User: The target is OsmE, the osmotically inducible putative lipoprotein of Escherichia coli.

Target sequence: CTAYDRTKDQFVQPVVKDVKKGMSRAQVAQIAGKPSSEVSMIHARGTCQTYILGQRDGKAETYFVALDDTGHVINSGYQTCAEYDTDPQAAK

Starting antibody Fv, numbered sequentially along each chain: VH: QVQLVQSGAEVKKPGASVKVSCKASGYTFTIYNIHWVRQAPGQGLEWIGYIITLNGNTYYNQKFKNRVTMTRDTSTSTAYMELSRLRSEDTAVYYCARALLDDDIDSDALDIWGQGTTLTVSS VL: DIQMTQSPSSLSASVGDRVTITCKASQSLSELGYSYLNWYQQKPGKAPKLLIYAASRLASGVPSRFSGSGSGTDFTLTISPVQAEDFATYYCQQDYGLPYTFGAGTKLELK

Modelled complex:
């Protein structure tokens, strides 16, 4: 299963569309609030944050934010951290 | 100087609503988020929720979800918390507080606090 | 919700003593080397004041006689040496997961 959900059952959708490469962890939080979880990446250095945007057909809708070793965004998008962290193209 | 100044004490009857203001000065309001915390007489601290001052998104303690509304006005650097359907157990001091911004950790530690607003709910 | 248990609920100390206050969380507050545990001081009739964040990081303007340590579920606040102005109630608080929660407080009384 997944890491502990730090945002536990919130009904307000995080605003994620303005997350951009180069933002710090703090800058991402200023836009999107607290991530639901953050884990170390397996296939790259750094971490990947998960934002739960809501439910559709019983499935969580998620947005990932990948951060490098210095805590700055290297990529983000509408998929899970697991999906991102297994794709050779994910570092783009 | 950095400060948060809250509106004055309120006395309300059960079933009423209250709206507390929290005016920030000495810093850029939209950079730091505002949390609300209350303290009943002789008791500890209870987190109510927070608002992202940049975009207005709110995160509430589910205990208060259906009764609390947090808003802000960026033109006056002021945050607001409204609590409805008041009960006697809502009697408390209500604080607004600013979450610090660390270069590293995504901390919501509260580094600047307002002076508190006393709410008394009695029949 | 994450439960925060402080001990002791109160203690007495003399100026110059070393005191330790503990805080236990019902689950780990540590992730990726970060510990999401804060300490506040509150004097009667006043708002709380941040002392320590991220378990061990000293807040701006806080004297170095205050220190924090711990990780996972177990955390401590140490005051050494205790001074007269340190008479207050101390709260731990987790900011790991919503809703954020506080311990019940530890009242430090001067002998």
């Amino acid at each position: 299963c997944t890491a502990y959900d730090r945002t536990k059952d919130q009904f307000v959708q995080p605003v994620v569309k303005d997350v951009k490469k180069g933002m710090s962890r703090a800058q991402v939080a200023q836009i999107a609030g607290k991530p639901s979880s953050e884990v170390s990446m397996i296939h790259a250095r750094g971490t990947c944050q998960t934002y739960i945007l809501g439910q559709r057909d019983g499935k969580a809708e998620t947005y990932f934010v990948a951060l490098d070793d210095t805590g700055h965004v290297i990529n983000s998008g509408y998929q899970t951290c697991a999906e991102y962290d297994t794709d050779p193209q994910a570092a783009k | 100087q950095v400060q948060l100044v809250q509106s004055g004490a309120e006395v309300k009857k059960p079933g009423a609503s209250v709206k507390v203001s929290c005016k920030a000065s000495g810093y850029t309001f939209t950079i730091y988020n505002i949390h609300w915390v209350r303290q009943a007489p002789g008791q500890g601290l209870e987190w109510i929720g927070y608002i992202i001052t940049l975009n207005g998104n709110t995160y509430y303690n589910q205990k208060f979800k259906n009764r609390v509304t947090m808003t802000r006005d960026t033109s006056t650097s002021t945050a607001y918390m409204e609590l409805s359907r008041l009960r006697s157990e809502d009697t408390a001091v209500y604080y607004c507080a600013r979450a610090l911004l660390d270069d590293d950790i995504d901390s919501d530690a509260l580094d600047i606090w307002g002076q508190g607003t006393t709410l008394t709910v009695s029949s | 919700d994450i439960q925060m248990t402080q001990s002791p609920s109160s203690l007495s100390a003399s100026v110059g003593d070393r005191v330790t206050i503990t805080c236990k969380a019902s689950q780990s507050l540590s992730e990726l080397g970060y510990s999401y545990l804060n300490w506040y001081q509150q004097k009667p009739g006043k708002a709380p004041k941040l002392l320590i964040y991220a378990a061990s990081r000293l807040a701006s303007g806080v004297p170095s006689r205050f220190s924090g340590s711990g990780s996972g579920t177990d955390f401590t606040l140490t005051i050494s040496p205790v001074q007269a102005e340190d008479f207050a109630t101390y709260y731990c608080q987790q900011d790991y997961g919503l809703p954020y929660t506080f311990g019940a407080g530890t009242k430090l009384e001067l002998k």

All structures and outcomes here are computed predictions, not measurements.

Rank heavy-chain N33W+N57I against the starting baseline: which binds more strongly?

Advisor: The baseline, by a wide predicted margin. Heavy-chain N33 grazes target A29, while heavy-chain N57 rests on target V12 and hydrogen-bonds to the Q13 backbone. The variant has no reliable pose. Tryptophan may crowd the site, and isoleucine's side chain cannot hydrogen-bond, but neither edit is isolated.

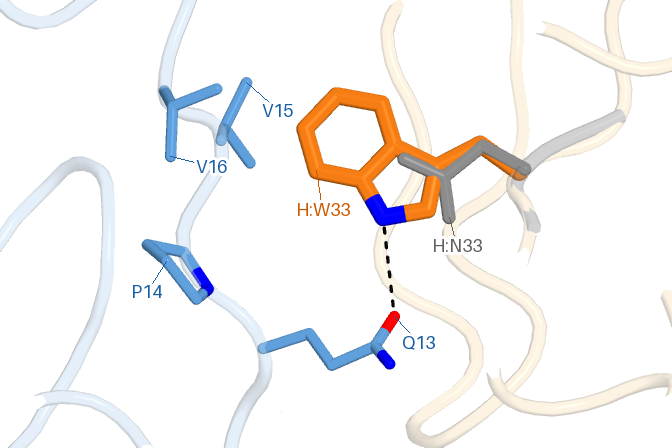
Heavy-chain N33W, old binder overlaid on the new pose, with the old side chain gray, the new orange, and target Q13, P14, V15 and V16 blue. In every panel, a dashed line is a polar contact in that particular model; the description keeps to bonds found in a majority of the models.

User: What does heavy-chain I31G + light-chain E31Q do to affinity?

Advisor: It raises predicted affinity, so this becomes the baseline. The contacts don't explain why. Heavy-chain position 31 loses its backbone hydrogen bond to target Q30, and neutral light-chain Q31 gives up a salt bridge to target R6 and packing against E38. Removing an acid beside E38 might compensate.

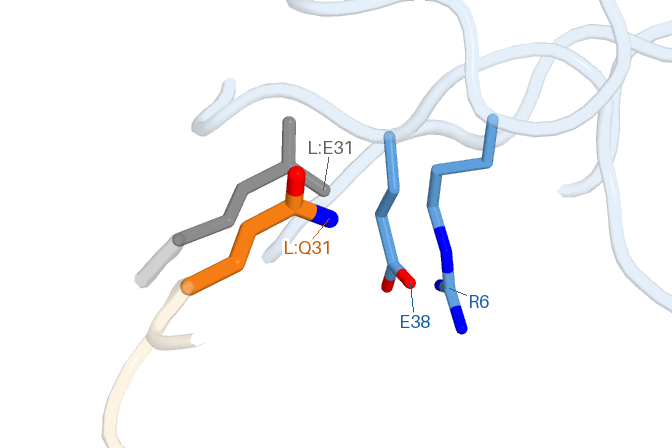
Light-chain E31Q with target R6 and E38.

User: Is heavy-chain N55Y harmful or helpful?

Advisor: Very harmful, the prediction suggests. The asparagine sits against target V15 and hydrogen-bonds to the target's I31 backbone. With tyrosine, no dependable pose emerges, perhaps because a ring cannot fit where the small amide reaches the backbone.

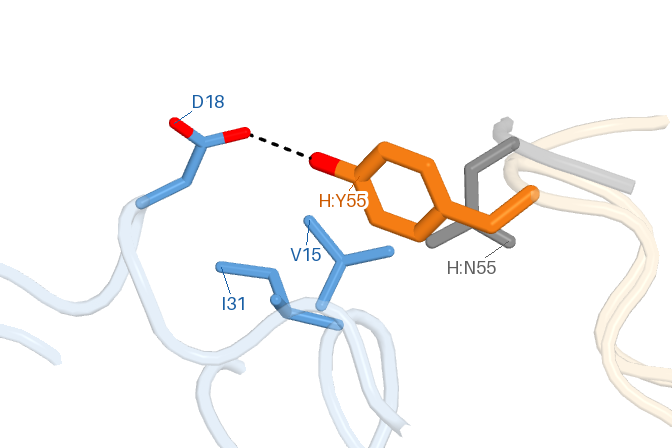
Heavy-chain N55Y with target V15, D18 and I31.

User: Does heavy-chain Y59H + light-chain Y34T make the association less stable?

Advisor: Yes, modelled stability falls. Heavy-chain Y59 lies against target Q10 and V12 and hydrogen-bonds to the A32 backbone, whereas the shorter histidine only skims the surface. Light-chain Y34 packs and hydrogen-bonds with target R25, but threonine makes no lasting contact. Either loss of reach could matter.

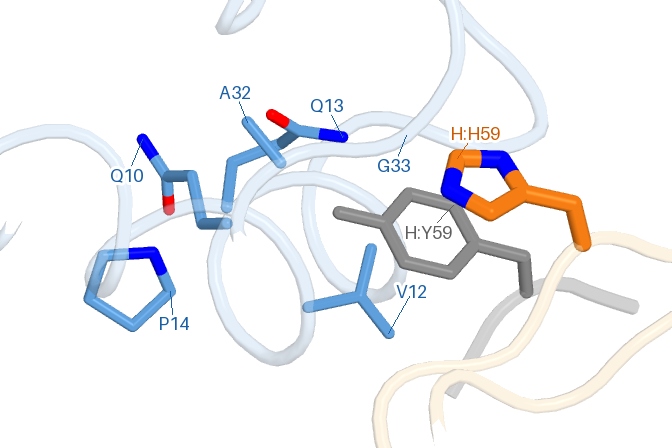
Heavy-chain Y59H with target Q10, V12, Q13 and A32.

User: Would heavy-chain N57I + light-chain Q31N be a stronger or weaker candidate?

Advisor: Weaker, by prediction. The isoleucine lies against target V12 and V15 but loses the Q13 backbone bond. Light-chain N31 gains a hydrogen bond to the target's E38 backbone, yet the pose shifts and heavy-chain Y59 loses its hold on target Q10 and A32.

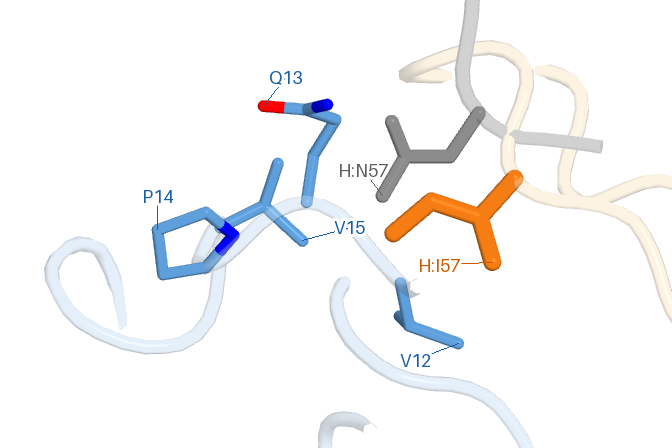
Heavy-chain N57I with target V12, Q13, P14 and V15.

User: Does heavy-chain D102M do anything to binding at all?

Advisor: Yes, it slightly strengthens predicted binding and is carried forward. Like the aspartate, methionine only brushes the target near A26, so the benefit may be indirect. Neighbouring heavy-chain D103 gains hydrogen bonds to target S24 and R25, although light-chain Y34 lets go of R25.

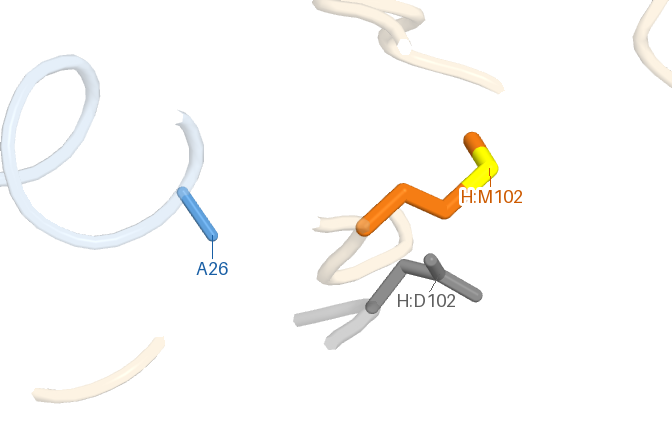
Heavy-chain D102M with target A26.

User: Which binds more strongly, heavy-chain N57D + light-chain L32R or the baseline?

Advisor: The baseline is predicted to be far stronger. Its heavy-chain N57 bonds to the target's Q13 backbone, and light-chain L32 nestles against target E38, V39, S40 and T47. The variant cannot be placed with confidence. Aspartate lacks the amide's hydrogen-bond donor, and arginine may suit leucine's niche poorly despite the nearby acid.

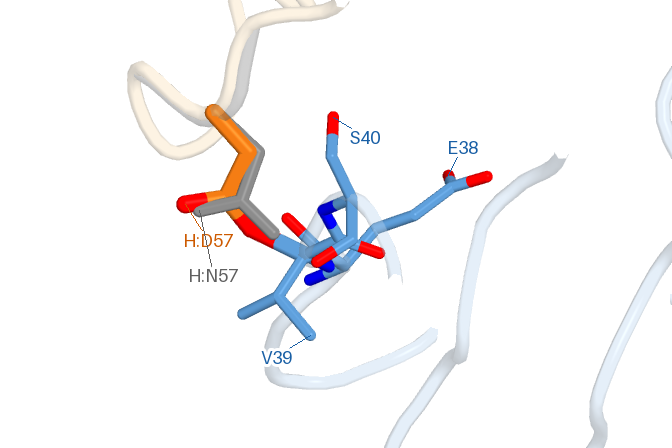
Heavy-chain N57D, old binder overlaid on the new pose, with target E38, V39 and S40.

User: How does heavy-chain N33Q+D104E affect affinity?

Advisor: Computed affinity rises, and both edits join the baseline. Heavy-chain N33 hydrogen-bonds to target Q30; the longer glutamine reaches the target's A29 backbone and holds Q30 through its own backbone. Heavy-chain I52 and T53 also engage Q30, while heavy-chain E104 keeps the backbone bond to target R25. The gains cluster around the glutamine, but this round doesn't separate the edits.

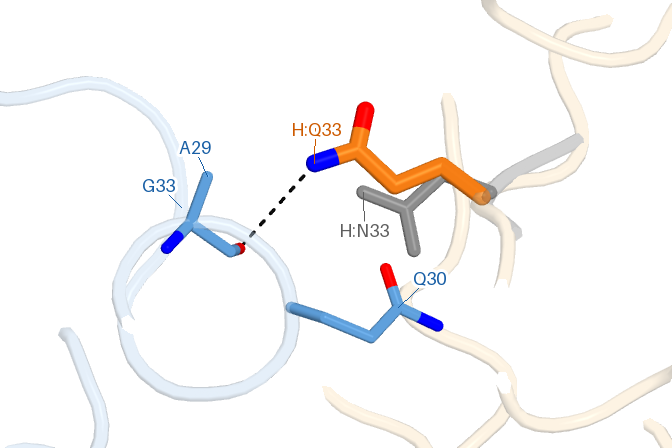
Heavy-chain N33Q with target A29, Q30 and G33.

User: Does light-chain G97D help or harm?

Advisor: It is predicted to do great harm. The glycine lightly touches target Y4 and R6, whereas aspartate finds no steady partner. The pose shifts, and heavy-chain T30, Y32 and Q33 lose their backbone bonds to target Q30. The light-chain loop may need glycine's small size or flexibility.

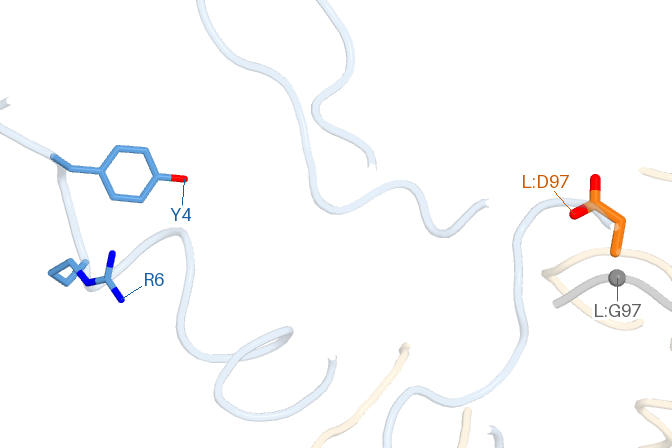
Light-chain G97D with target Y4 and R6.

User: Does heavy-chain E104D + light-chain Q31G destabilize the association?

Advisor: Yes, severely, as modelled. Heavy-chain position 104 loses its backbone bond to target R25, glycine removes the hydrogen bond that light-chain Q31 now makes to target R6, and the pose moves. Aspartate holds R25 in earlier designs, so its shorter length alone seems an unlikely explanation.

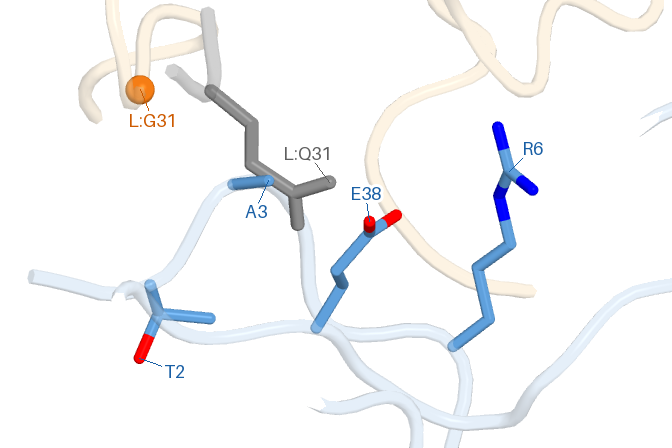
Light-chain Q31G with target T2, A3, R6 and E38.

User: Is heavy-chain N57M + light-chain G97W a stronger or weaker candidate?

Advisor: Much weaker, the prediction indicates. Methionine cannot reproduce the asparagine's bond to the target's Q13 backbone, and tryptophan adds bulk where glycine sits beside target Y4 and R6. No trustworthy pose results, so both explanations are inferences.

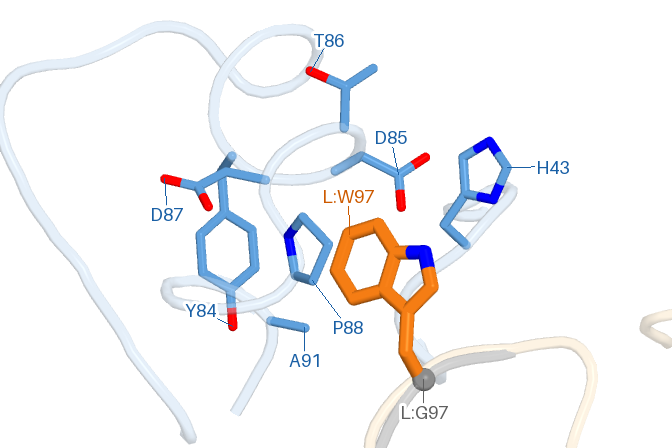
Light-chain G97W, old binder overlaid on the new pose, with target residues including H43, Y84, D85 and P88.

User: Does heavy-chain L54Y + light-chain Q31G change binding at all?

Advisor: Yes, it greatly weakens predicted binding. The leucine leans on target Q30, whereas tyrosine lies against target I31. Glycine again forfeits the bond to target R6, and heavy-chain E104 loses its bond to target R25. Both rounds containing light-chain Q31G fare badly, which implicates it without isolating it.

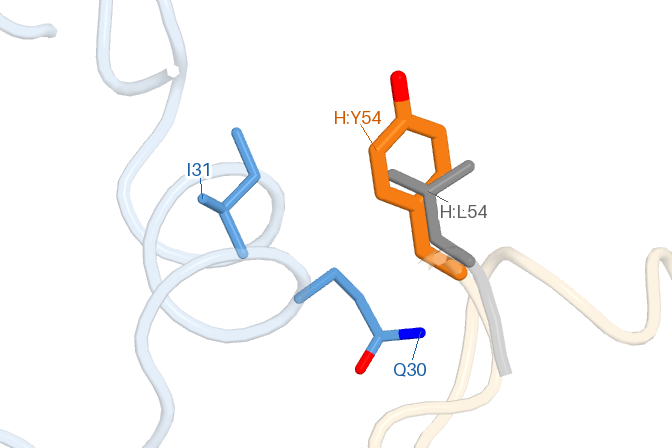
Heavy-chain L54Y with target Q30 and I31.

User: How does heavy-chain D108Q + light-chain Y96E rank against the baseline?

Advisor: The baseline is expected to bind far more strongly. Light-chain Y96 presses against target Y4 and R6, with a backbone bond to R6. The variant adopts a different pose, pairing the glutamate with target K20 and setting previously unengaged heavy-chain position 108 against target V15. Losing the aromatic ring may remove an anchor.

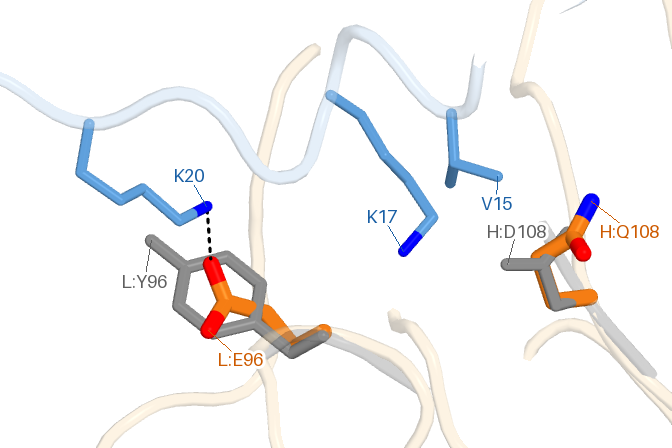
Light-chain Y96E + heavy-chain D108Q, old binder overlaid on the new pose, with target V15, K17 and K20.

User: What does light-chain L32W do to affinity?

Advisor: It sharply lowers computed affinity. Tryptophan keeps leucine's packing against target E38 and T47 and adds R6 and R25. However, the pose shifts and the heavy-chain backbone bonds to target Q30 break, suggesting that extra bulk here costs contacts elsewhere.

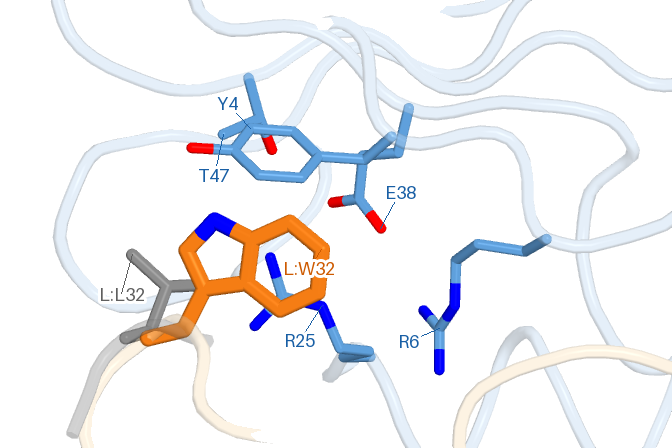
Light-chain L32W, old binder overlaid on the new pose, with target Y4, R6, R25, E38 and T47.

User: Is heavy-chain Y59W + light-chain Q27W harmful or helpful?

Advisor: Very harmful, by prediction. Heavy-chain Y59 now bonds to the target's K8 backbone and rests on Q10, while light-chain Q27 lies against target Y4. The variant has no convincing pose; either tryptophan may be too large.

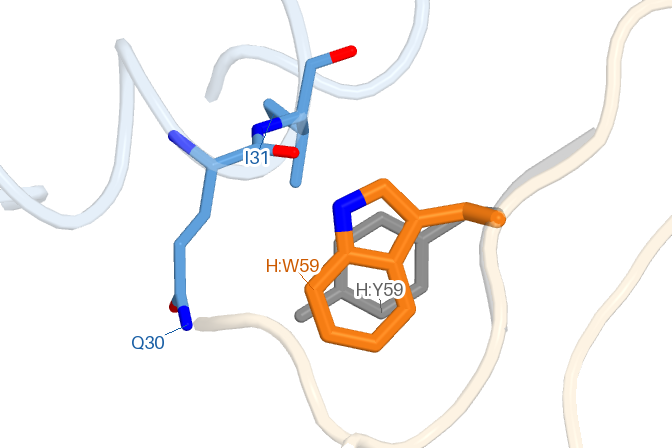
Heavy-chain Y59W, old binder overlaid on the new pose, with target Q30 and I31.

User: Which design is best overall, and what does this target want?

Advisor: The best carries heavy-chain I31G+N33Q+D102M+D104E and light-chain E31Q: VH: QVQLVQSGAEVKKPGASVKVSCKASGYTFTGYQIHWVRQAPGQGLEWIGYIITLNGNTYYNQKFKNRVTMTRDTSTSTAYMELSRLRSEDTAVYYCARALLMDEIDSDALDIWGQGTTLTVSS VL: DIQMTQSPSSLSASVGDRVTITCKASQSLSQLGYSYLNWYQQKPGKAPKLLIYAASRLASGVPSRFSGSGSGTDFTLTISPVQAEDFATYYCQQDYGLPYTFGAGTKLELK

Its predicted binding is far better than the starting design's, with moderate confidence in the interface.

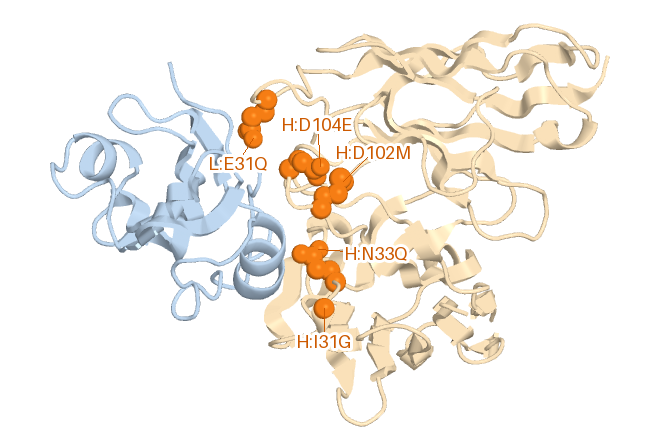
The final complex, with the target pale blue, the binder pale orange and changed side chains as orange spheres.

The predictions favor heavy-chain amides that reach the target's backbone: Q33 to target A29, N55 to target I31 and N57 to target Q13. They also favor keeping heavy-chain Y59 and the bonds and packing around target Q30. Heavy-chain D103 and E104 hold target R25 through their backbones, while acidic heavy-chain D106 pairs with target R6 and K34.

On the light chain, they favor aromatic Y96 against target Y4 and R6, glycine at 97, glutamine at 31 near target R6, and moderately sized L32 against target E38 and T47. They disfavor replacing heavy-chain N57 or adding large rings at the positions tried, though many of those edits come only in pairs. New local contacts appear not to be worth a shift in the pose.